The target was the bacterial YcgL domain-containing protein GY26_19525, or possibly a single domain of it. Its binding site spanned helices, strands and loops, and was approached by a 72-residue minibinder with two helices.

Target sequence: MSAGEQRLLCEVVKSPRLDEMYLYLDKARGMAAVPQALRERFGRPIPVMTLLLRAERPLARVDVHQVMAAIRAQGFYLQMPPAKEGYLLDLFTPRDTDDTPHA

Starting binder: SPVVDAAIEALFERYEAMRRAIRRILRRGRRSGGLSDEDRRRIRALRAAFRRSYRRFLRFLRREAELAAASQ

Here is the predicted structure of the unmutated complex.
């Protein structure tokens, strides 16, 4: 069994400006691998965790093979909020009431 | 890559447009005592449209990564 020999040290960061958006980054390259347009939209990355990605270790909300392939090919994987309807509703739950001016 | 940058810009523009449209519906629902069936259908349609755009975007990124790898 030769599974698991390829591993990727990954840094997971979240956006301070875009709710529920994450980047899975090659730890060594960091945000430098991320296209300028995305860096500008994403803002200053907030560290969430470091992961050792391996094909035999599934991720909860995304195919680990897809993430590892993206990191190898372009140095990052952008995770938008899941397509599941329930998660999108949570994203739009009224934390922002009509007249709450709190910045 | 300029092509990748443009795709990212377009995706985020669609995301923000969906977000604004859903917020308007939710705000009206709070003022009206709840969401109508039409409002719920509109929210589902907005999400579905964005989901299609997001899936198209992921396929585009995969294709661009494959092209970059082939040029090495």
């Amino acid at each position: 069994m030769s599974a698991g020999e390829q591993r990727l040290l990954c840094e997971v960061v979240k956006s301070p400006r875009l709710d529920e958006m994450y980047l899975y980054l090659d730890k060594a390259r960091g945000m430098a691998a991320v296209p300028q347009a995305l860096r500008e939209r994403f803002g200053r990355p907030i560290p969430v965790m470091t992961l050792l990605l391996r094909a035999e270790r599934p991720l909860a909300r995304v195919d680990v093979h897809q993430v590892m392939a993206a990191i190898r090919a372009q140095g990052f994987y952008l995770q938008m909020p899941p397509a599941k309807e329930g998660y999108l509703l949570d994203l739009f739950t009224p934390r922002d009431t009509d007249d709450t001016p709190h910045a | 890559s300029p092509v990748v940058d443009a795709a990212i810009e377009a995706l985020f523009e669609r995301y923000e447009a969906m977000r604004r449209a859903i917020r308007r519906i939710l705000r009206r629902g709070r003022r009206s005592g709840g969401l109508s069936d039409e409002d719920r259908r509109r929210i589902r349609a907005l999400r579905a449209a964005f989901r299609r755009s997001y899936r198209r975007f992921l396929r585009f990124l995969r294709r661009e990564a494959e092209l970059a790898a082939a040029s090495q």

All structures and binding effects were computed, not measured, and may be mistaken. Each candidate was made from, and compared with, the best design so far, called the reference. All swaps were in the binder.

## Candidate 1

The R19E/I22V change was predicted to help binding greatly. Both helix 1 residues had rested against target F92, and neither replacement kept a consistent contact. The binder shifted, also losing the contact between its L26 and target F92. In exchange, binder F12 reached target M80, binder E16 formed a salt bridge with target R41, and binder Y54 hydrogen-bonded to target Y77. The gain may have come from this reseating. Both swaps entered the reference.

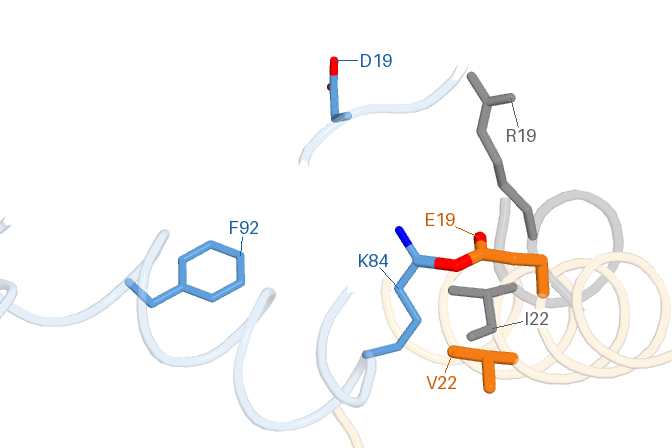
R19E/I22V near target D19, K84 and F92, with old side chains gray, new ones orange and target residues blue. The close-ups each come from a single predicted structure, whose polar contacts are dashed; the text follows the consensus of the predictions, so the two can differ.

## Candidate 2

For the I8Q/L26F variant, the interface was predicted to bind far worse. No reliable binding arrangement emerged. In helix 1, I8 had nestled against target P35, A37 and L38, while L26 had no lasting contact. Polar glutamine probably suited that nonpolar patch poorly, although the bulkier F26 may have contributed. The reference was retained.

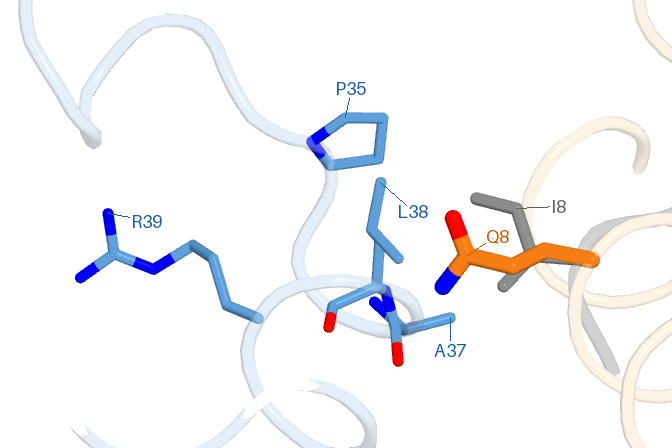
I8Q, overlaid on the earlier design's pose, with target P35, A37, L38 and R39.

## Candidate 3

Following Y54F/A65T, the complex showed severely impaired predicted binding, and the binder could not be placed reliably. Y54, in helix 2, had lain against target M80 and hydrogen-bonded to target Y77 and the backbone of L78 and M80. Phenylalanine lacks the hydroxyl for such bonds. Threonine may also have crowded target A73 and Q74, where A65 had sat. Neither swap was kept.

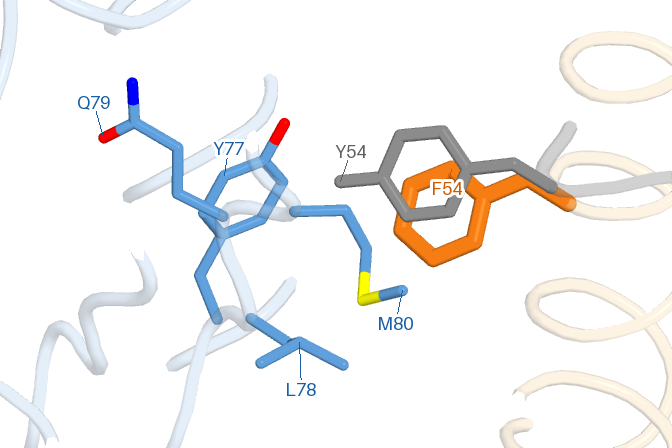
Y54F beside target Y77, L78, Q79 and M80.

## Candidate 4

The F12I/L61F variant showed much poorer predicted binding, with no dependable pose. F12, in helix 1, had sat among target M21, L38, R41 and M80, a space that isoleucine might underfill. L61, in helix 2, had met target Q74 and F76, where a ring might not fit. Both swaps were dropped.

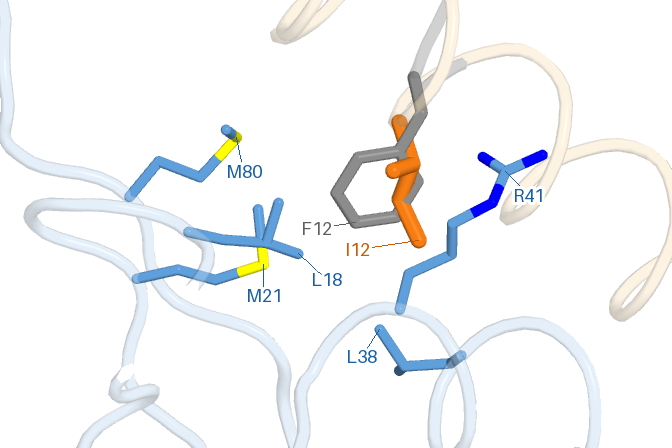
F12I among target L18, M21, L38, R41 and M80.

## Candidate 5

With E19Q/R44E, the modelled binder held the target far less firmly. Neither original residue had a persistent contact, and Q19 only grazed target K84, so the contacts did not explain the loss. Reversing the charge at position 44 in helix 2 may have been unfavorable near acidic target E85. The reference stood.

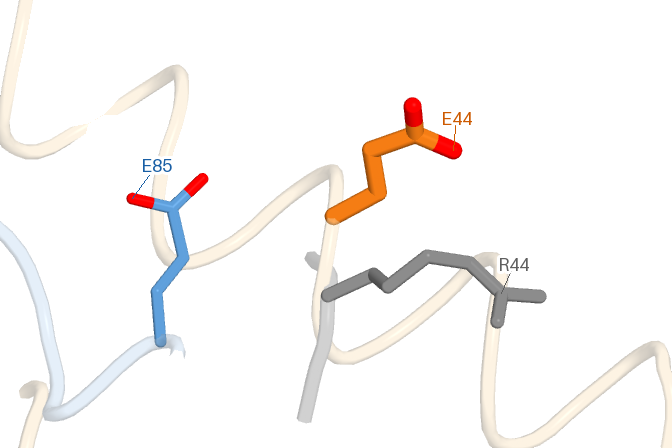
R44E and target E85.

## Candidate 6

The Y15M/E19Q change was predicted to hurt binding badly. Y15, in helix 1, had covered target L18, M80 and P81; methionine exchanged P81 for M21. A flexible chain may have been a poor substitute for a flat ring against proline. Position 19 stayed out of contact, but E19Q had now appeared in two weaker candidates and could have contributed. Neither swap was adopted.

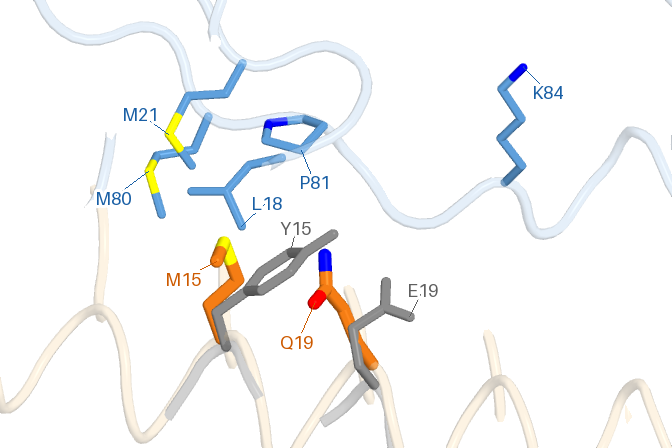
Y15M/E19Q with target L18, M21, M80, P81 and K84.

## Candidate 7

For the D5E/R47V variant, the modelled interface bound about as well as before. Early in helix 1, D5 had touched target A37; the longer glutamate also reached P35 and Q36 and hydrogen-bonded to the Q36 and A37 backbone. In helix 2, V47 met target L88, replacing the arginine's faint contacts. However, binder Y54 lost its bond to target Y77, and binder E9 approached like-charged target E40. Gains and losses may have cancelled, and the reference stayed.

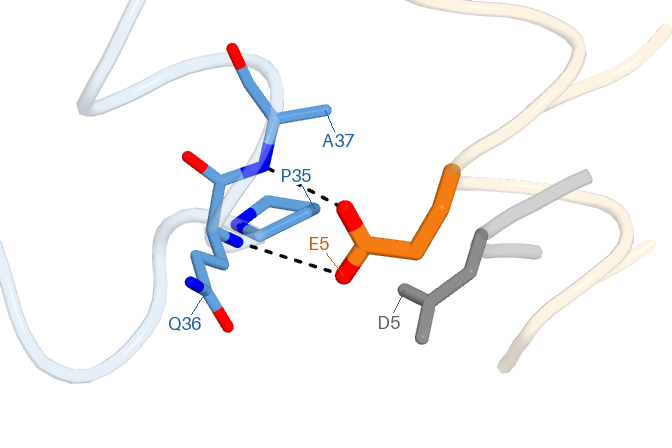
D5E beside target P35, Q36 and A37.

## Candidate 8

Following L11F/R47L, the complex showed impaired predicted binding. F11, in helix 1, touched target M80 as leucine had, and L47 reached target L88. The pose shifted, however, separating binder F12 from target M80 and binder Y15 from target L18 and P81. The new side chains may have displaced these aromatic contacts. The candidate was set aside.

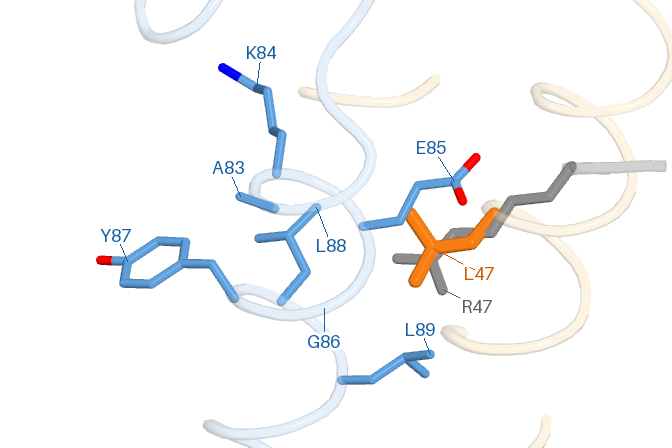
R47L alongside target residues A83 to L89.

## Candidate 9

The D5E/L58N variant showed better predicted binding. E5 again hydrogen-bonded to the backbone of target Q36 and A37, where a carboxylate can accept bonds from exposed amide groups. In helix 2, L58 had leaned on target Y77, whereas N58 only brushed Y77 and L78. The glutamate's reach was a plausible source of the gain, though it was never tested alone. Both swaps were carried forward.

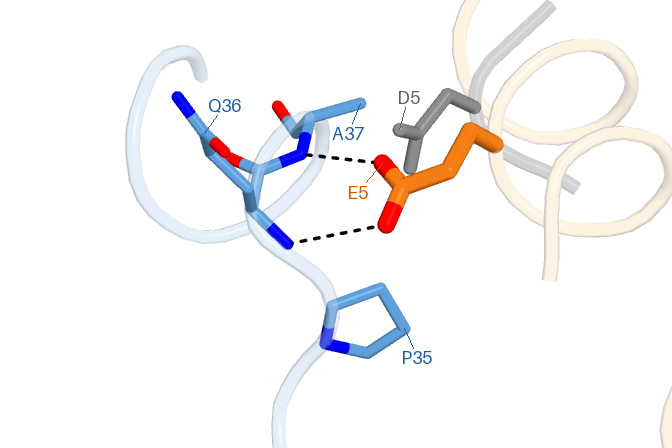
D5E with target P35, Q36 and A37.

## Candidate 10

With E19K/R47A, the modelled binder held the target more firmly. Unlike E19, lysine reached target F92, whose ring suits its long hydrocarbon stem. In the current reference, R47 had touched target A83 and formed a salt bridge with E85; alanine instead sat against A83 and K84. Binder M18 and V22 gained target L88, and V22 also met F92, although binder E16 lost its bridge to target R41. Closer nonpolar packing may have outweighed the lost charge pairs. This became the reference.

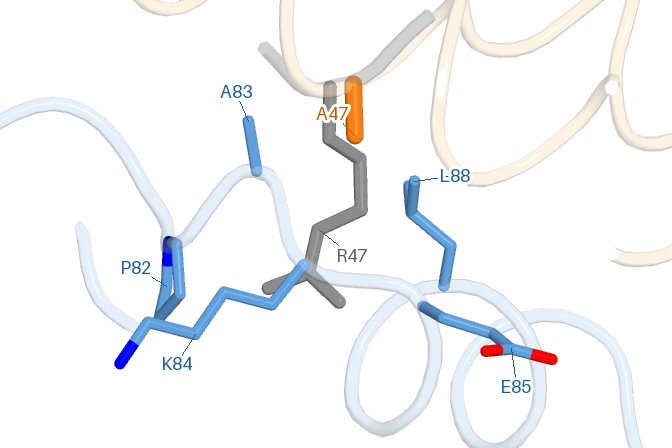
R47A beside target P82, A83, K84, E85 and L88.

## Candidate 11

The L35G/A65L change was predicted to hurt binding severely, and no trustworthy pose was found. L35, in the binder's loop, had only skimmed target L89, while A65 had fitted against target A73 and Q74. As with threonine earlier, a larger residue at 65 may have lacked room, though glycine could also have loosened the loop. Both swaps were discarded.

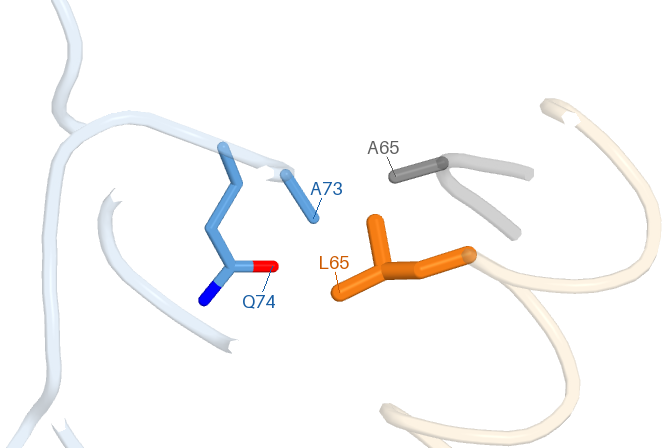
A65L facing target A73 and Q74.

## Candidate 12

For the L11F/A47G variant, the interface was predicted to bind worse. F11 again kept the leucine's contact with target M80. Glycine only grazed target A83 and L88, where alanine had sat firmly against A83 and K84. Losing the methyl group may have weakened both packing and the helix, but L11F was also present in an earlier weaker candidate. The reference was unchanged.

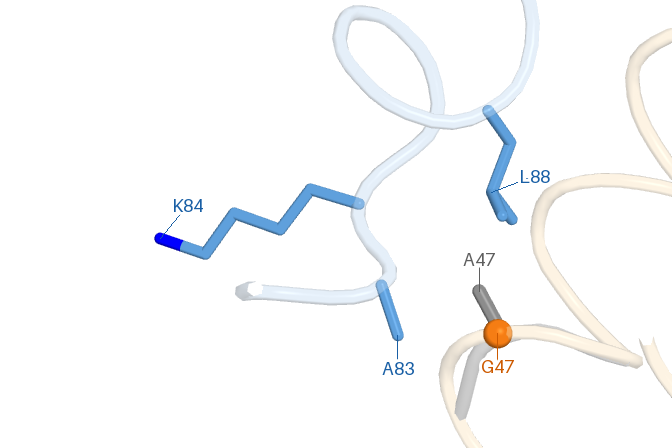
A47G with target A83, K84 and L88.

## Candidate 13

Following F50H/R51K, the complex showed impaired predicted binding. In helix 2, F50 had spanned target M80 and A83, but the smaller, more polar histidine retained only M80. Lysine did not reproduce the hydrogen bond from R51 to the target A83 backbone. Binder M18 also left that residue, suggesting a looser hold on this target loop. Neither swap was kept.

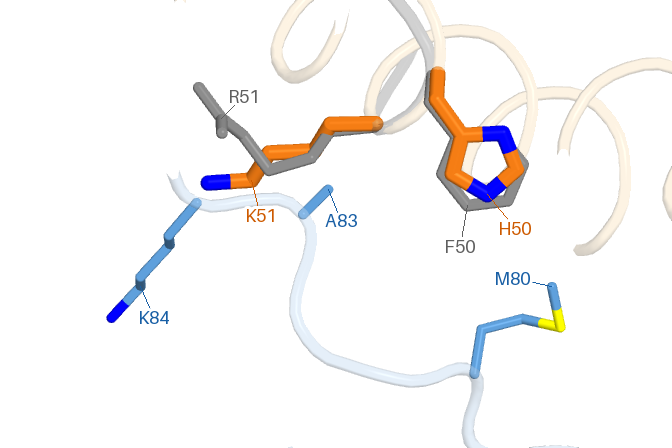
F50H/R51K near target M80, A83 and K84.

## Candidate 14

The R23L/R40K variant showed far poorer predicted binding. R23, in helix 1, had lain against target F92, a contact leucine lost. R40, in helix 2, had formed a salt bridge with target E85, which lysine scarcely reached despite having the same charge. Arginine's length and broad charged tip may have mattered there. Binder I43 also left target E85, and binder M18 and F50 left target A83. The reference stood.

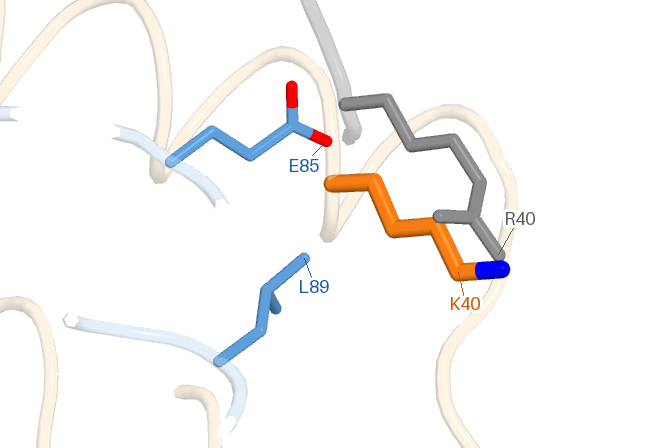
R40K with target E85 and L89.

## Candidate 15

With Y15L/L35I, the modelled binder held the target less firmly. Leucine at 15 kept target M80 but, like methionine, lost P81, and binder F12 also slipped off target M80. The loop swap left the faint contact with target L89 unchanged, so the missing ring seemed the likelier cause. Both swaps were dropped.

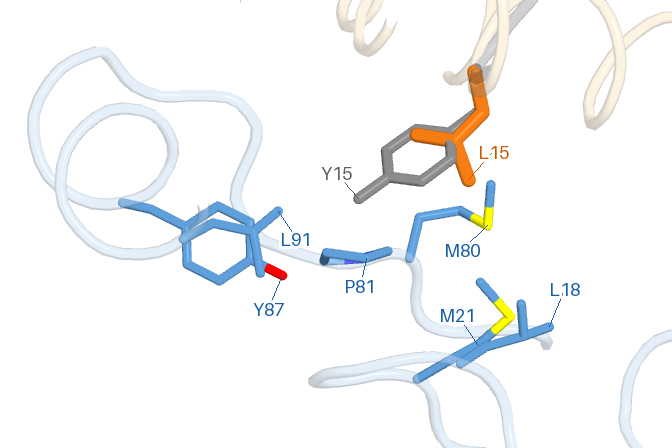
Y15L among target L18, M21, M80, P81, Y87 and L91.

## Candidate 16

The Y15W/A47L change was predicted to hurt binding greatly. Both larger residues extended their contacts, W15 adding target M21 and L47 adding target E85 and L88. Yet binder F12, M18 and R44 lost target M80, A83 and E85, respectively. The extra bulk may have pushed neighboring side chains away, and an aromatic ring at 15 did not by itself preserve predicted binding. The reference was retained.

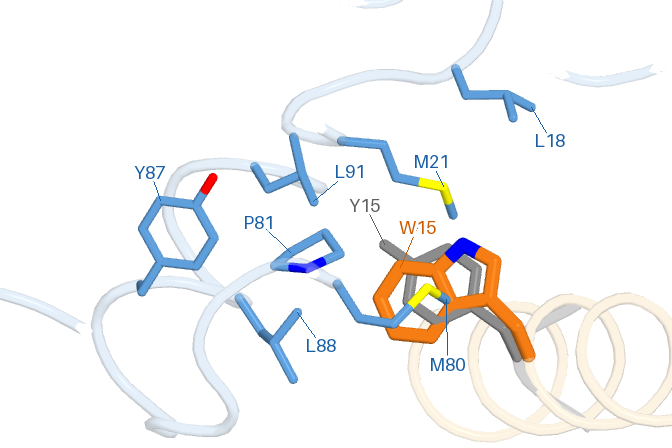
Y15W among target L18, M21, M80, P81, Y87, L88 and L91.

## Candidate 17

For the R23G/L26A variant, the modelled interface bound much as before. Both original residues had contacted target F92; A26 still did, while G23 only brushed it and binder K19 lost it. Binder R30 gained a hydrogen bond to the target F92 backbone and touched target P94, perhaps compensating. R23 therefore appeared dispensable here, pointing tentatively to R40K in the earlier R23L/R40K loss. The reference stayed.

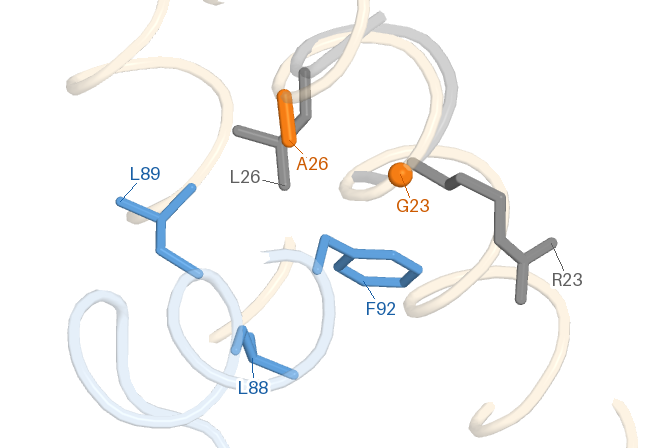
R23G/L26A near target L88, L89 and F92.

## Candidate 18

Following F12M/L26Q, the complex showed sharply impaired predicted binding. F12 had contacted target M21, L38, R41, L78 and M80, whereas methionine kept only M21 and R41. The pose shifted, and binder Y15 lost target P81. Because Q26 still touched target F92 and alanine had been tolerated at that position, losing the F12 ring was the likelier cause. Neither swap was adopted.

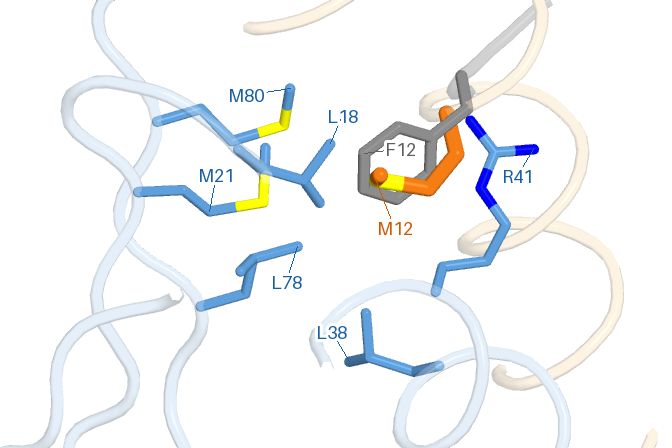
F12M among target L18, M21, L38, R41, L78 and M80.

## The best design

Candidate 10 was the best overall, with a confidently modelled interface and far better predicted binding than the start. It carried D5E/R19K/I22V/R47A/L58N.

Final binder: SPVVEAAIEALFERYEAMKRAVRRILRRGRRSGGLSDEDRRRIRALAAAFRRSYRRFNRFLRREAELAAASQ

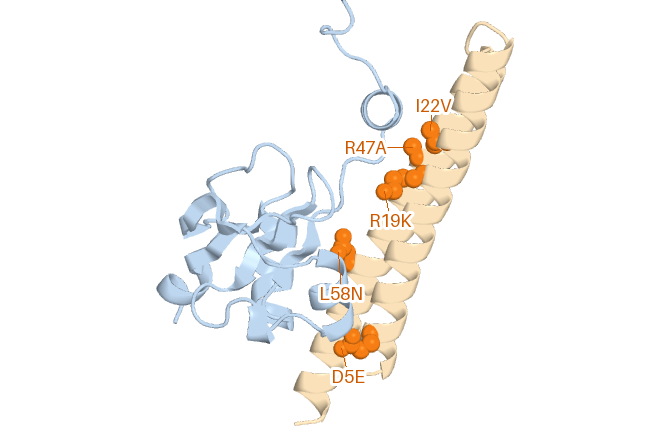
The whole final complex, with the target pale blue, the binder pale orange and side chains differing from the start as orange spheres.

## What the predictions favored

Because swaps came in pairs, individual preferences remained inferences. In binder helix 1, the predictions favored nonpolar I8 against target P35, A37 and L38, the F12 ring among target M21, L38, L78 and M80, and Y15 over target M80 and P81. Binder E5 reached the target Q36 and A37 backbone, while binder M18, K19 and V22 covered the patch formed by target L88 and F92.

In binder helix 2, they favored R40 and R44 opposite target E85, and compact A47, aromatic F50 and hydrogen-bonding R51 around target A83. They also favored the hydroxyl-bearing binder Y54 beside target Y77 and L78, and small binder A65 against target A73 and Q74.

Binder changes to avoid were polarity at 8, loss of the ring at 12 or 15, negative charge at 44, loss of the hydroxyl at 54, and extra bulk at 11, 15 or 65. Glycine and leucine at 47 both accompanied weaker predicted binding, whereas positions 23 and 26 tolerated shrinking together.